A binder for this site on the ANKRD63 protein from Branchiostoma must cover a hydrophobic patch, lying mostly along a helix, while accommodating the arginines and histidine at its edges. All structures and binding outcomes here are computed, and none has been measured.

Target sequence: MSIAAALEKGNYRHLDLLVRAGLNVDTATERGQTPLILCCYIEDESRGQHCAHLLLSRGADVGLTDPSGRNALMHACLTGRRRLVELYLQPESVDFDLVAKDKDGNTALHHAGNPDIVRSMTRALGKFHLGTSEPNTLGLTPYGLGRKLGFQECCHVLSEGGRDYPYNSAYKT

Starting minibinder, 77 residues: SIPNMIADYLVGLTDEEVQVFIEQGDEDTIRAMIVTAMKAILKRKDLSLEERQEMFNILFGIMDGYHEYVEEKERNN

A model of the two together, with the target as the first chain:
């Protein structure tokens, strides 16, 4: 019995008992999905936020990855879950999560298709003096990938925020 | 130990005894006892994964039964 199994079944009362009993909040499913990753896929976004908050309060690690190398912050960006992105930006180790790359070389910012999420991510990166122009394995920055995917508002936000950093001149790639 | 005694007590309740326990308790007390029992069960080195799972399912059933009881009481006004 695991916290991840309770989340998959949508049994939030069992989840609460397991968390209170001190079960490992980071134990992944057989598919390698951590509980914080699973929260990004709960249909009710408010429920997902509540579960993620509970897990984070018990020390759940945003930085743990699935088999594709994607952590919970990447999944929150990918699914457009703004409130989860904000929660997953709170832990003290967020600078490592911000620069982490999945197996395709994508950072969490590459996965963001929502302009408000892009704003939150660029603000967080700025606090650590980190740029927005890390290329993936195909040489695409978040801006470049956003152009190919048609994310015009995200690209606009990236061009505004990226211009403020001295080393961010390559955002157009 | 007291936590192990709580675990043995709760896991050993019959269905009828669970009903009485639920009706006489409150949510905070029942939750605290179940969590205490779960912690004790996690520390028992002699339990198989299957045995631990079975005990947890019994404890889940008690909490589920409590919430069903509360919902029924609410329906009855």
């Amino acid at each position: 019995m695991s916290i991840a199994a309770a989340l998959e079944k949508g049994n939030y009362r069992h989840l609460d008992l397991l968390v209170r009993a001190g079960l490992n909040v980071d134990t992944a499913t057989e598919r390698g999905q951590t509980p914080l990753i699973l929260c990004c896929y709960i249909e009710d976004e408010s429920r997902g936020q509540h579960c993620a908050h509970l897990l984070l309060s018990r020390g759940a690690d945003v930085g743990l990855t699935d088999p594709s190398g994607r952590n919970a912050l990447m999944h929150a960006c990918l699914t457009g879950r703004r409130r989860l992105v904000e929660l997953y930006l709170q832990p003290e180790s967020v600078d490592f999560d911000l620069v982490a790359k999945d197996k395709d070389g994508n950072t969490a910012l590459h996965h963001a298709g929502n302009p408000d999420i892009v704003r939150s991510m660029t603000r967080a990166l700025g606090k650590f003096h980190l740029g927005t122009s890390e290329p993936n394995t195909l040489g695409l920055t978040p801006y470049g990938l956003g152009r190919k995917l048609g994310f015009q508002e995200c690209c606009h936000v990236l061009s505004e925020g990226g211009r403020d950093y001295p080393y961010n001149s390559a955002y157009k790639t | 130990s007291i936590p192990n005694m709580i675990a043995d007590y709760l896991v050993g309740l019959t269905d009828e005894e669970v009903q009485v326990f639920i009706e006489q308790g409150d949510e905070d007390t029942i939750r605290a006892m179940i969590v205490t029992a779960m912690k004790a069960i996690l520390k028992r080195k002699d339990l198989s994964l299957e045995e631990r799972q079975e005990m947890f399912n019994i404890l889940f059933g008690i909490m589920d039964g409590y919430h069903e009881y509360v919902e029924e009481k609410e329906r009855n006004n």

The binder's third and fourth helices cover target Leu17, Leu18, Ala21 and Leu23, with target Met1, Arg13, His14 and Arg20 around the rim. Each round is compared with the reference, the best design so far, and substitutions carry forward only when they improve on it.

## Round 1: Position 53

Glutamine 53 to methionine changes a fourth-helix residue that rests against target Met1. The substitution is predicted to diminish binding greatly. No reliable bound arrangement emerges, so any reason is tentative, but this rim position may need a polar amide.

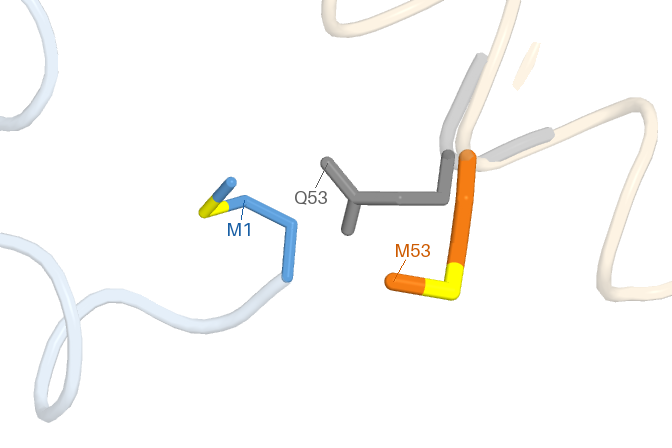
Glutamine 53 to methionine, overlaid on the reference pose, with the old side chain gray, the new one orange and target Met1 blue. These views use one predicted model apiece and draw its polar contacts as dashes; a bond that most other predictions lack is treated as absent in the text.

## Round 2: Positions 60 and 63

Phenylalanine 60 to valine comes with methionine 63 to isoleucine. In the fourth helix, Phe60 spans target His14, Leu17 and Leu18, while Met63 meets Leu17. The pair is computed to be very unfavorable, and the binder cannot be placed with confidence. Shorter, beta-branched side chains may cover the leucines poorly and weaken the helix.

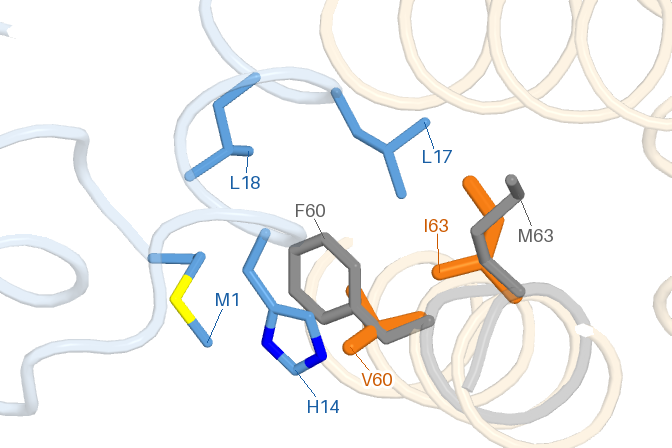
Phenylalanine 60 to valine and methionine 63 to isoleucine on the reference pose, with target Met1, His14, Leu17 and Leu18.

## Round 3: Position 38

Methionine 38 to phenylalanine alters a third-helix contact with target Leu17 and Ala21. It is predicted to be very harmful. The complex becomes uncertain, perhaps because a rigid ring cannot fit where flexible methionine does.

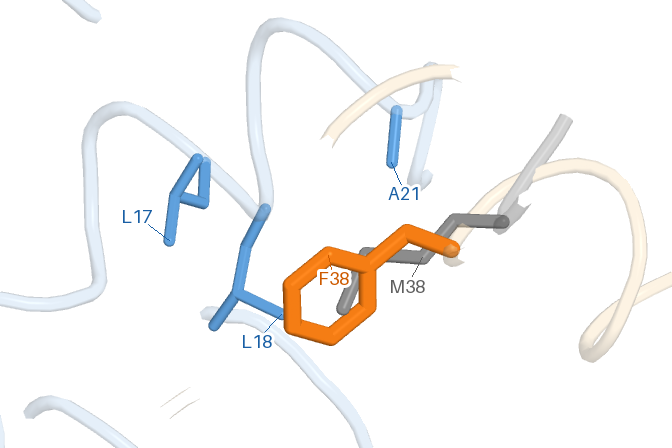
Methionine 38 to phenylalanine, with target Leu17, Leu18 and Ala21.

## Round 4: Positions 35 and 71

Valine 35 to proline accompanies glutamate 71 to alanine. Val35 lies against target Arg20, and Glu71 forms a salt bridge with target Arg13. Together they are predicted to diminish binding. The binder shifts, and neither new residue keeps a steady target contact. Proline may distort the third helix, and alanine cannot pair with arginine, but their effects are not separated.

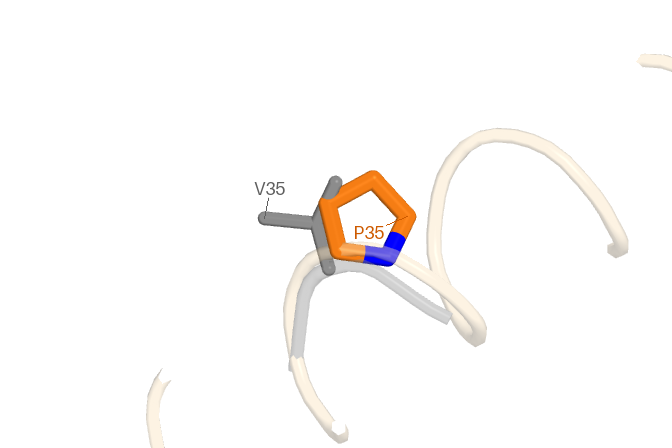
Valine 35 to proline, with the old binder overlaid on the new pose.

## Round 5: Position 21

Phenylalanine 21 to leucine changes a second-helix residue with no consistent target contact. It is predicted to boost binding greatly, and this variant becomes the reference.

Binder Leu21 also stays off the target. Elsewhere, binder Asp64 gains packing and a salt bridge with target Arg13, while binder His67 loses its contact there. The binder's helices may settle differently, though the contacts do not establish the cause.

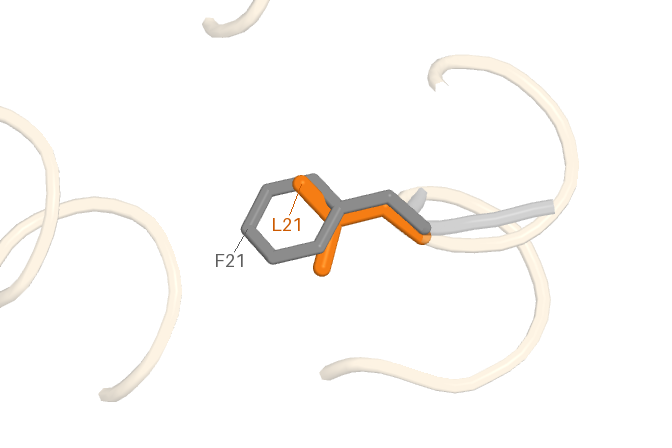
Phenylalanine 21 to leucine, with the old binder overlaid on the new pose.

## Round 6: Positions 60 and 64

Phenylalanine 60 to tyrosine joins aspartate 64 to glutamate. Phe60 covers target His14, Leu17 and Leu18, while Asp64 pairs with target Arg13 and hydrogen-bonds to His14. The combination is computed to be strongly unfavorable.

The binder moves to another surface. Its Tyr60 meets target Arg70, Leu78 and His111, hydrogen-bonding to the last, and its Glu64 pairs with Arg70 but lies near the like-charged target Asp104. The original site may not accommodate the added hydroxyl or the longer acid.

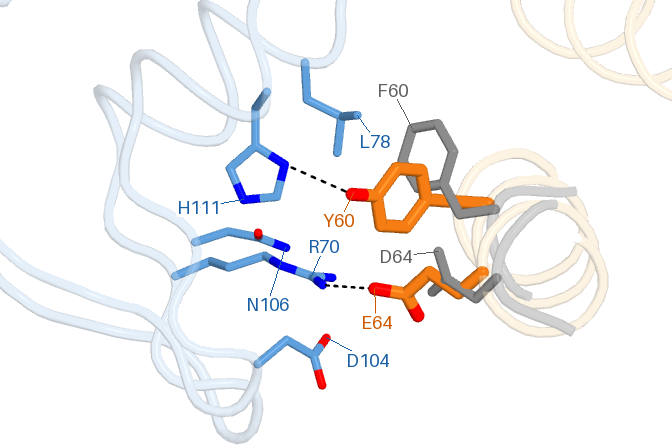
Phenylalanine 60 to tyrosine and aspartate 64 to glutamate in the new pose, with target Arg70, Leu78, Asp104 and His111.

## Round 7: Positions 35 and 39

Valine 35 to glutamine and lysine 39 to methionine alter third-helix contacts with target Arg20 and Ala21, respectively. They are predicted to be very harmful. With no dependable model of the complex, contacts cannot show which is responsible.

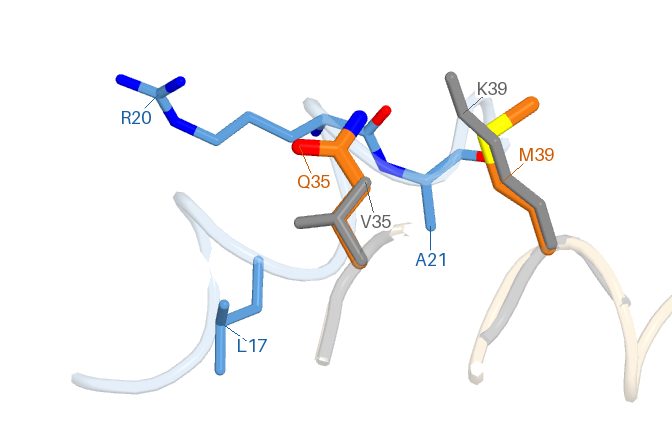
Valine 35 to glutamine and lysine 39 to methionine on the reference pose, with target Leu17, Arg20 and Ala21.

## Round 8: Positions 38 and 61

Methionine 38 to glutamine comes with glycine 61 to alanine. Met38 now touches target Leu17, Leu18 and Ala21, whereas Gly61 has no regular target partner. The pair is predicted to diminish binding sharply, and the binder's placement is unresolved. A polar amide on the hydrophobic patch is a plausible cause, although Ala61 may contribute.

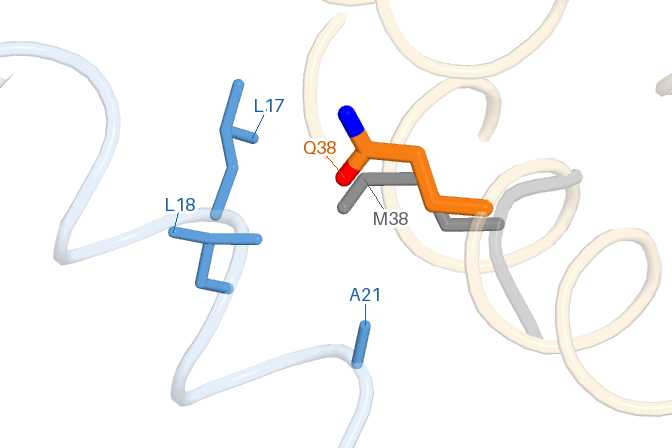
Methionine 38 to glutamine on the reference pose, with target Leu17, Leu18 and Ala21.

## Round 9: Position 60

Phenylalanine 60 to histidine swaps only the ring covering target His14, Leu17 and Leu18. This is computed to be unfavorable. The binder relocates, with His60 against target Leu78, suggesting that a smaller, more polar ring suits the original patch less well.

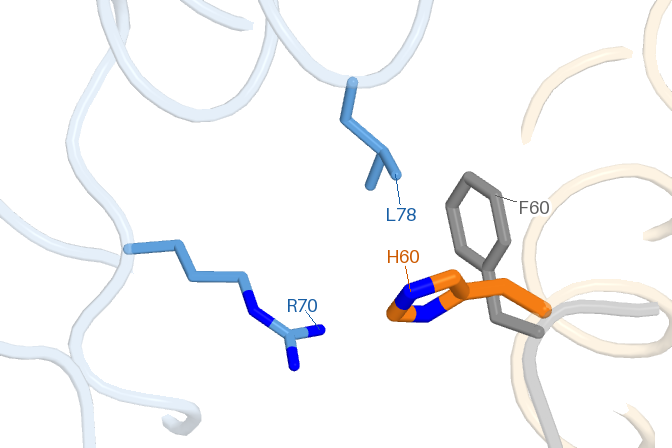
Phenylalanine 60 to histidine in the new pose, with target Arg70 and Leu78.

## Round 10: Position 56

Phenylalanine 56 to asparagine replaces a fourth-helix ring lying against target Met1 and Leu18. The substitution is predicted to be very harmful. No convincing complex remains, probably because a small polar side chain cannot supply the same hydrophobic cover.

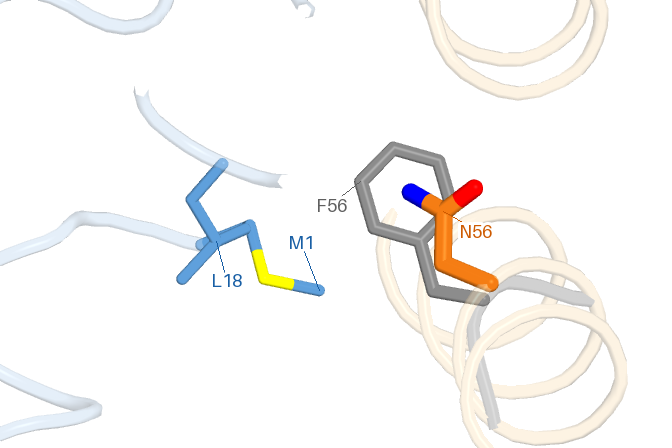
Phenylalanine 56 to asparagine on the reference pose, with target Met1 and Leu18.

## Round 11: Positions 49 and 64

Leucine 49 to methionine accompanies aspartate 64 to glutamine. Leu49 touches target Met1, and Asp64 engages target Arg13 and His14. The result is computed to be highly unfavorable, with no trustworthy pose. Losing the charge beside Arg13 may matter, but neither substitution is tested alone.

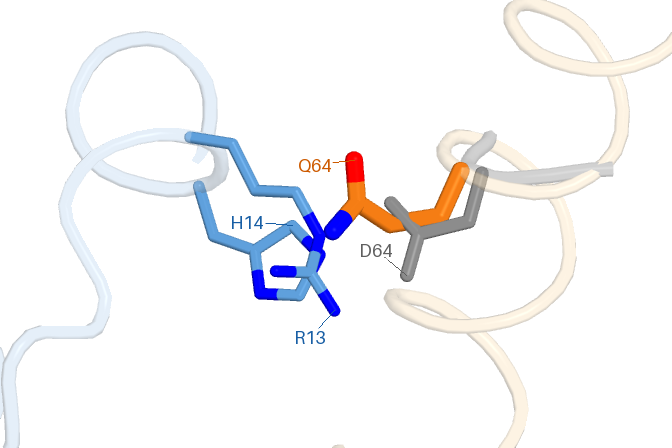
Aspartate 64 to glutamine on the reference pose, with target Arg13 and His14.

## Round 12: Positions 32 and 63

Alanine 32 to arginine joins methionine 63 to tyrosine. Ala32 makes no lasting target contact, while Met63 touches target Leu17. The pair is predicted to be helpful, and both join Leu21 in the new reference.

Tyr63 reaches target Arg13 as well as Leu17, while Arg32 finds no steady partner. Binder His67 again rests on Arg13, and binder Glu71 gains a salt bridge to it. Meanwhile, binder Met38 and Asp64 lose their packing against target Leu18 and Arg13, respectively. Tyrosine's broad ring may help position the target arginine, though Arg32 could share the credit.

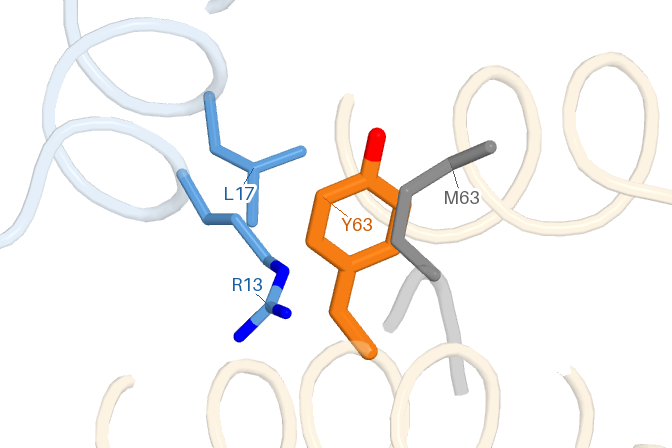
Methionine 63 to tyrosine, with target Arg13 and Leu17.

## Round 13: Position 71

Glutamate 71 to leucine replaces a fourth-helix acid paired with target Arg13. It is predicted to diminish binding severely, leaving no well-defined complex. As with alanine in round 4, losing the salt bridge is a likely cost.

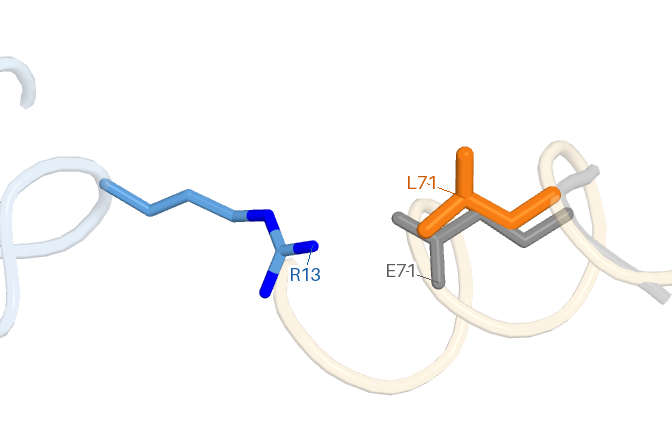
Glutamate 71 to leucine on the reference pose, with target Arg13.

## Round 14: Positions 60 and 67

Phenylalanine 60 to leucine comes with histidine 67 to serine. Phe60 sits on target His14, Leu17 and Leu18, and His67 on target Arg13. These substitutions are computed to be very unfavorable. In a changed pose, Leu60 meets target Leu78 and Ser67 just grazes target Leu149. The smaller side chains may leave the original interface underfilled.

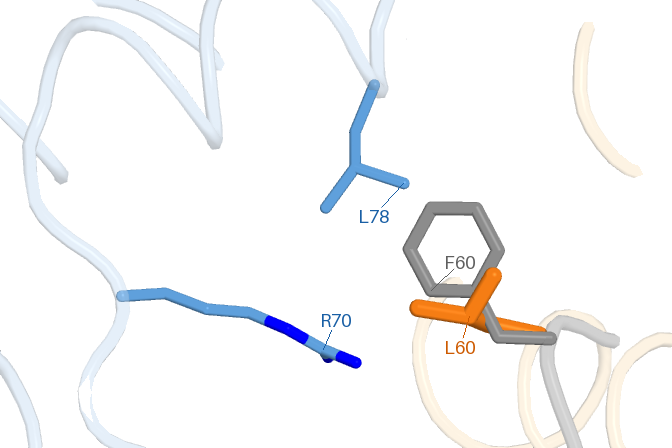
Phenylalanine 60 to leucine in the new pose, with target Arg70 and Leu78.

## Round 15: Positions 39 and 42

Lysine 39 to tyrosine and leucine 42 to methionine alter contacts with target Ala21 and Leu23, respectively. They are predicted to be harmful. Tyr39 only brushes Ala21, while Met42 keeps Leu23. Binder Val35 and Phe56 gain contacts with target Leu17 and Leu23, respectively, but binder Arg31 stops packing against target Arg20. The losses at this edge may outweigh the gains.

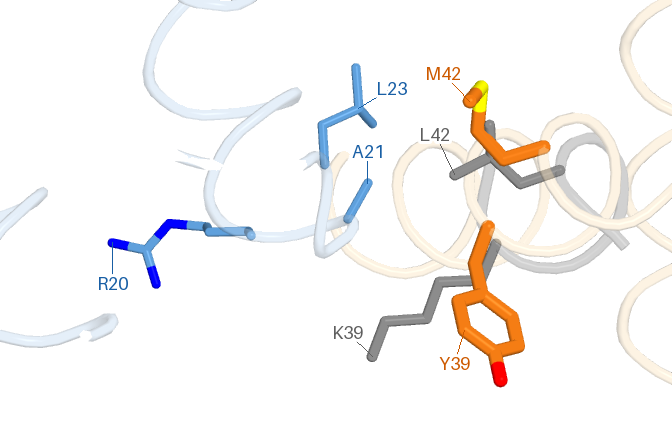
Lysine 39 to tyrosine and leucine 42 to methionine, with target Arg20, Ala21 and Leu23.

## Round 16: Position 39

Lysine 39 to histidine changes that same neighbor of target Ala21, now alone. It is predicted to diminish binding. His39 hydrogen-bonds to the Ala21 backbone, but binder Arg31 again loses its packing against target Arg20. Lysine's combination of flexibility and charge may suit this edge better.

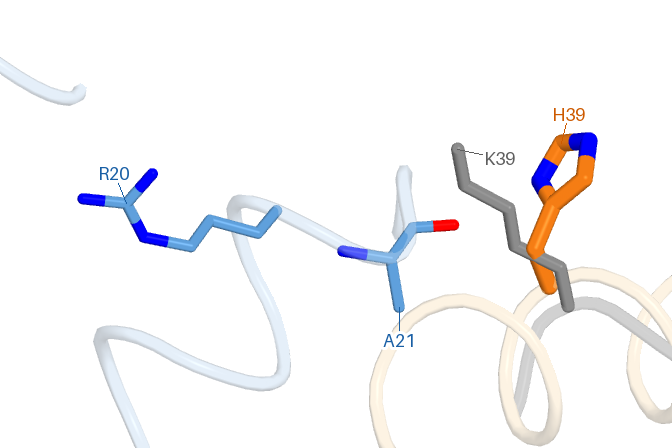
Lysine 39 to histidine, with target Arg20 and Ala21.

## Round 17: Positions 56 and 63

Phenylalanine 56 to methionine accompanies tyrosine 63 to glutamate. Phe56 covers target Leu18, and Tyr63 spans target Arg13 and Leu17. The pair is computed to be strongly unfavorable, and no reliable placement is found. Removing two rings and putting a charge beside Leu17 probably spoils the hydrophobic packing.

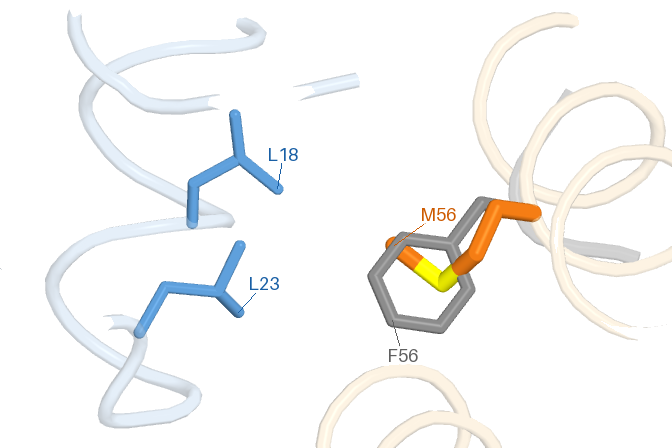
Phenylalanine 56 to methionine on the reference pose, with target Leu18 and Leu23.

## What this target wants

The best design is the round 12 reference, carrying phenylalanine 21 to leucine, alanine 32 to arginine and methionine 63 to tyrosine. Together these are predicted to boost binding greatly over the start, with a confidently modelled interface.

Final sequence: SIPNMIADYLVGLTDEEVQVLIEQGDEDTIRRMIVTAMKAILKRKDLSLEERQEMFNILFGIYDGYHEYVEEKERNN

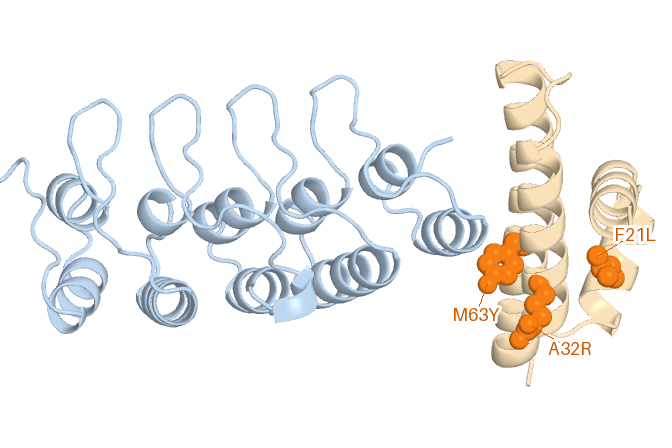
The final complex, with the target pale blue, the binder pale orange and the side chains that differ from the start as orange spheres.

The predictions favor a hydrophobic center on the binder: flexible Met38 and aromatic Phe56 and Phe60 over target Leu17, Leu18 and Ala21, flanked by binder Ile34 and Leu42. Around target Arg13 they favor the binder acids Asp64 and Glu71 and the rings of Tyr63 and His67, with Asp64 also hydrogen-bonding to target His14. Of these four binder positions, only 71 is tested alone.

At the rim, they favor binder Lys39 against target Ala21, and binder Gln53, which hydrogen-bonds to the target Met1 backbone in the final model. Positions outside the interface deserve attention too, since binder Leu21 gives the largest predicted gain.

The predictions argue against shrinking the central side chains or making them polar, placing a ring at 38 or 39, or removing the acids facing target Arg13.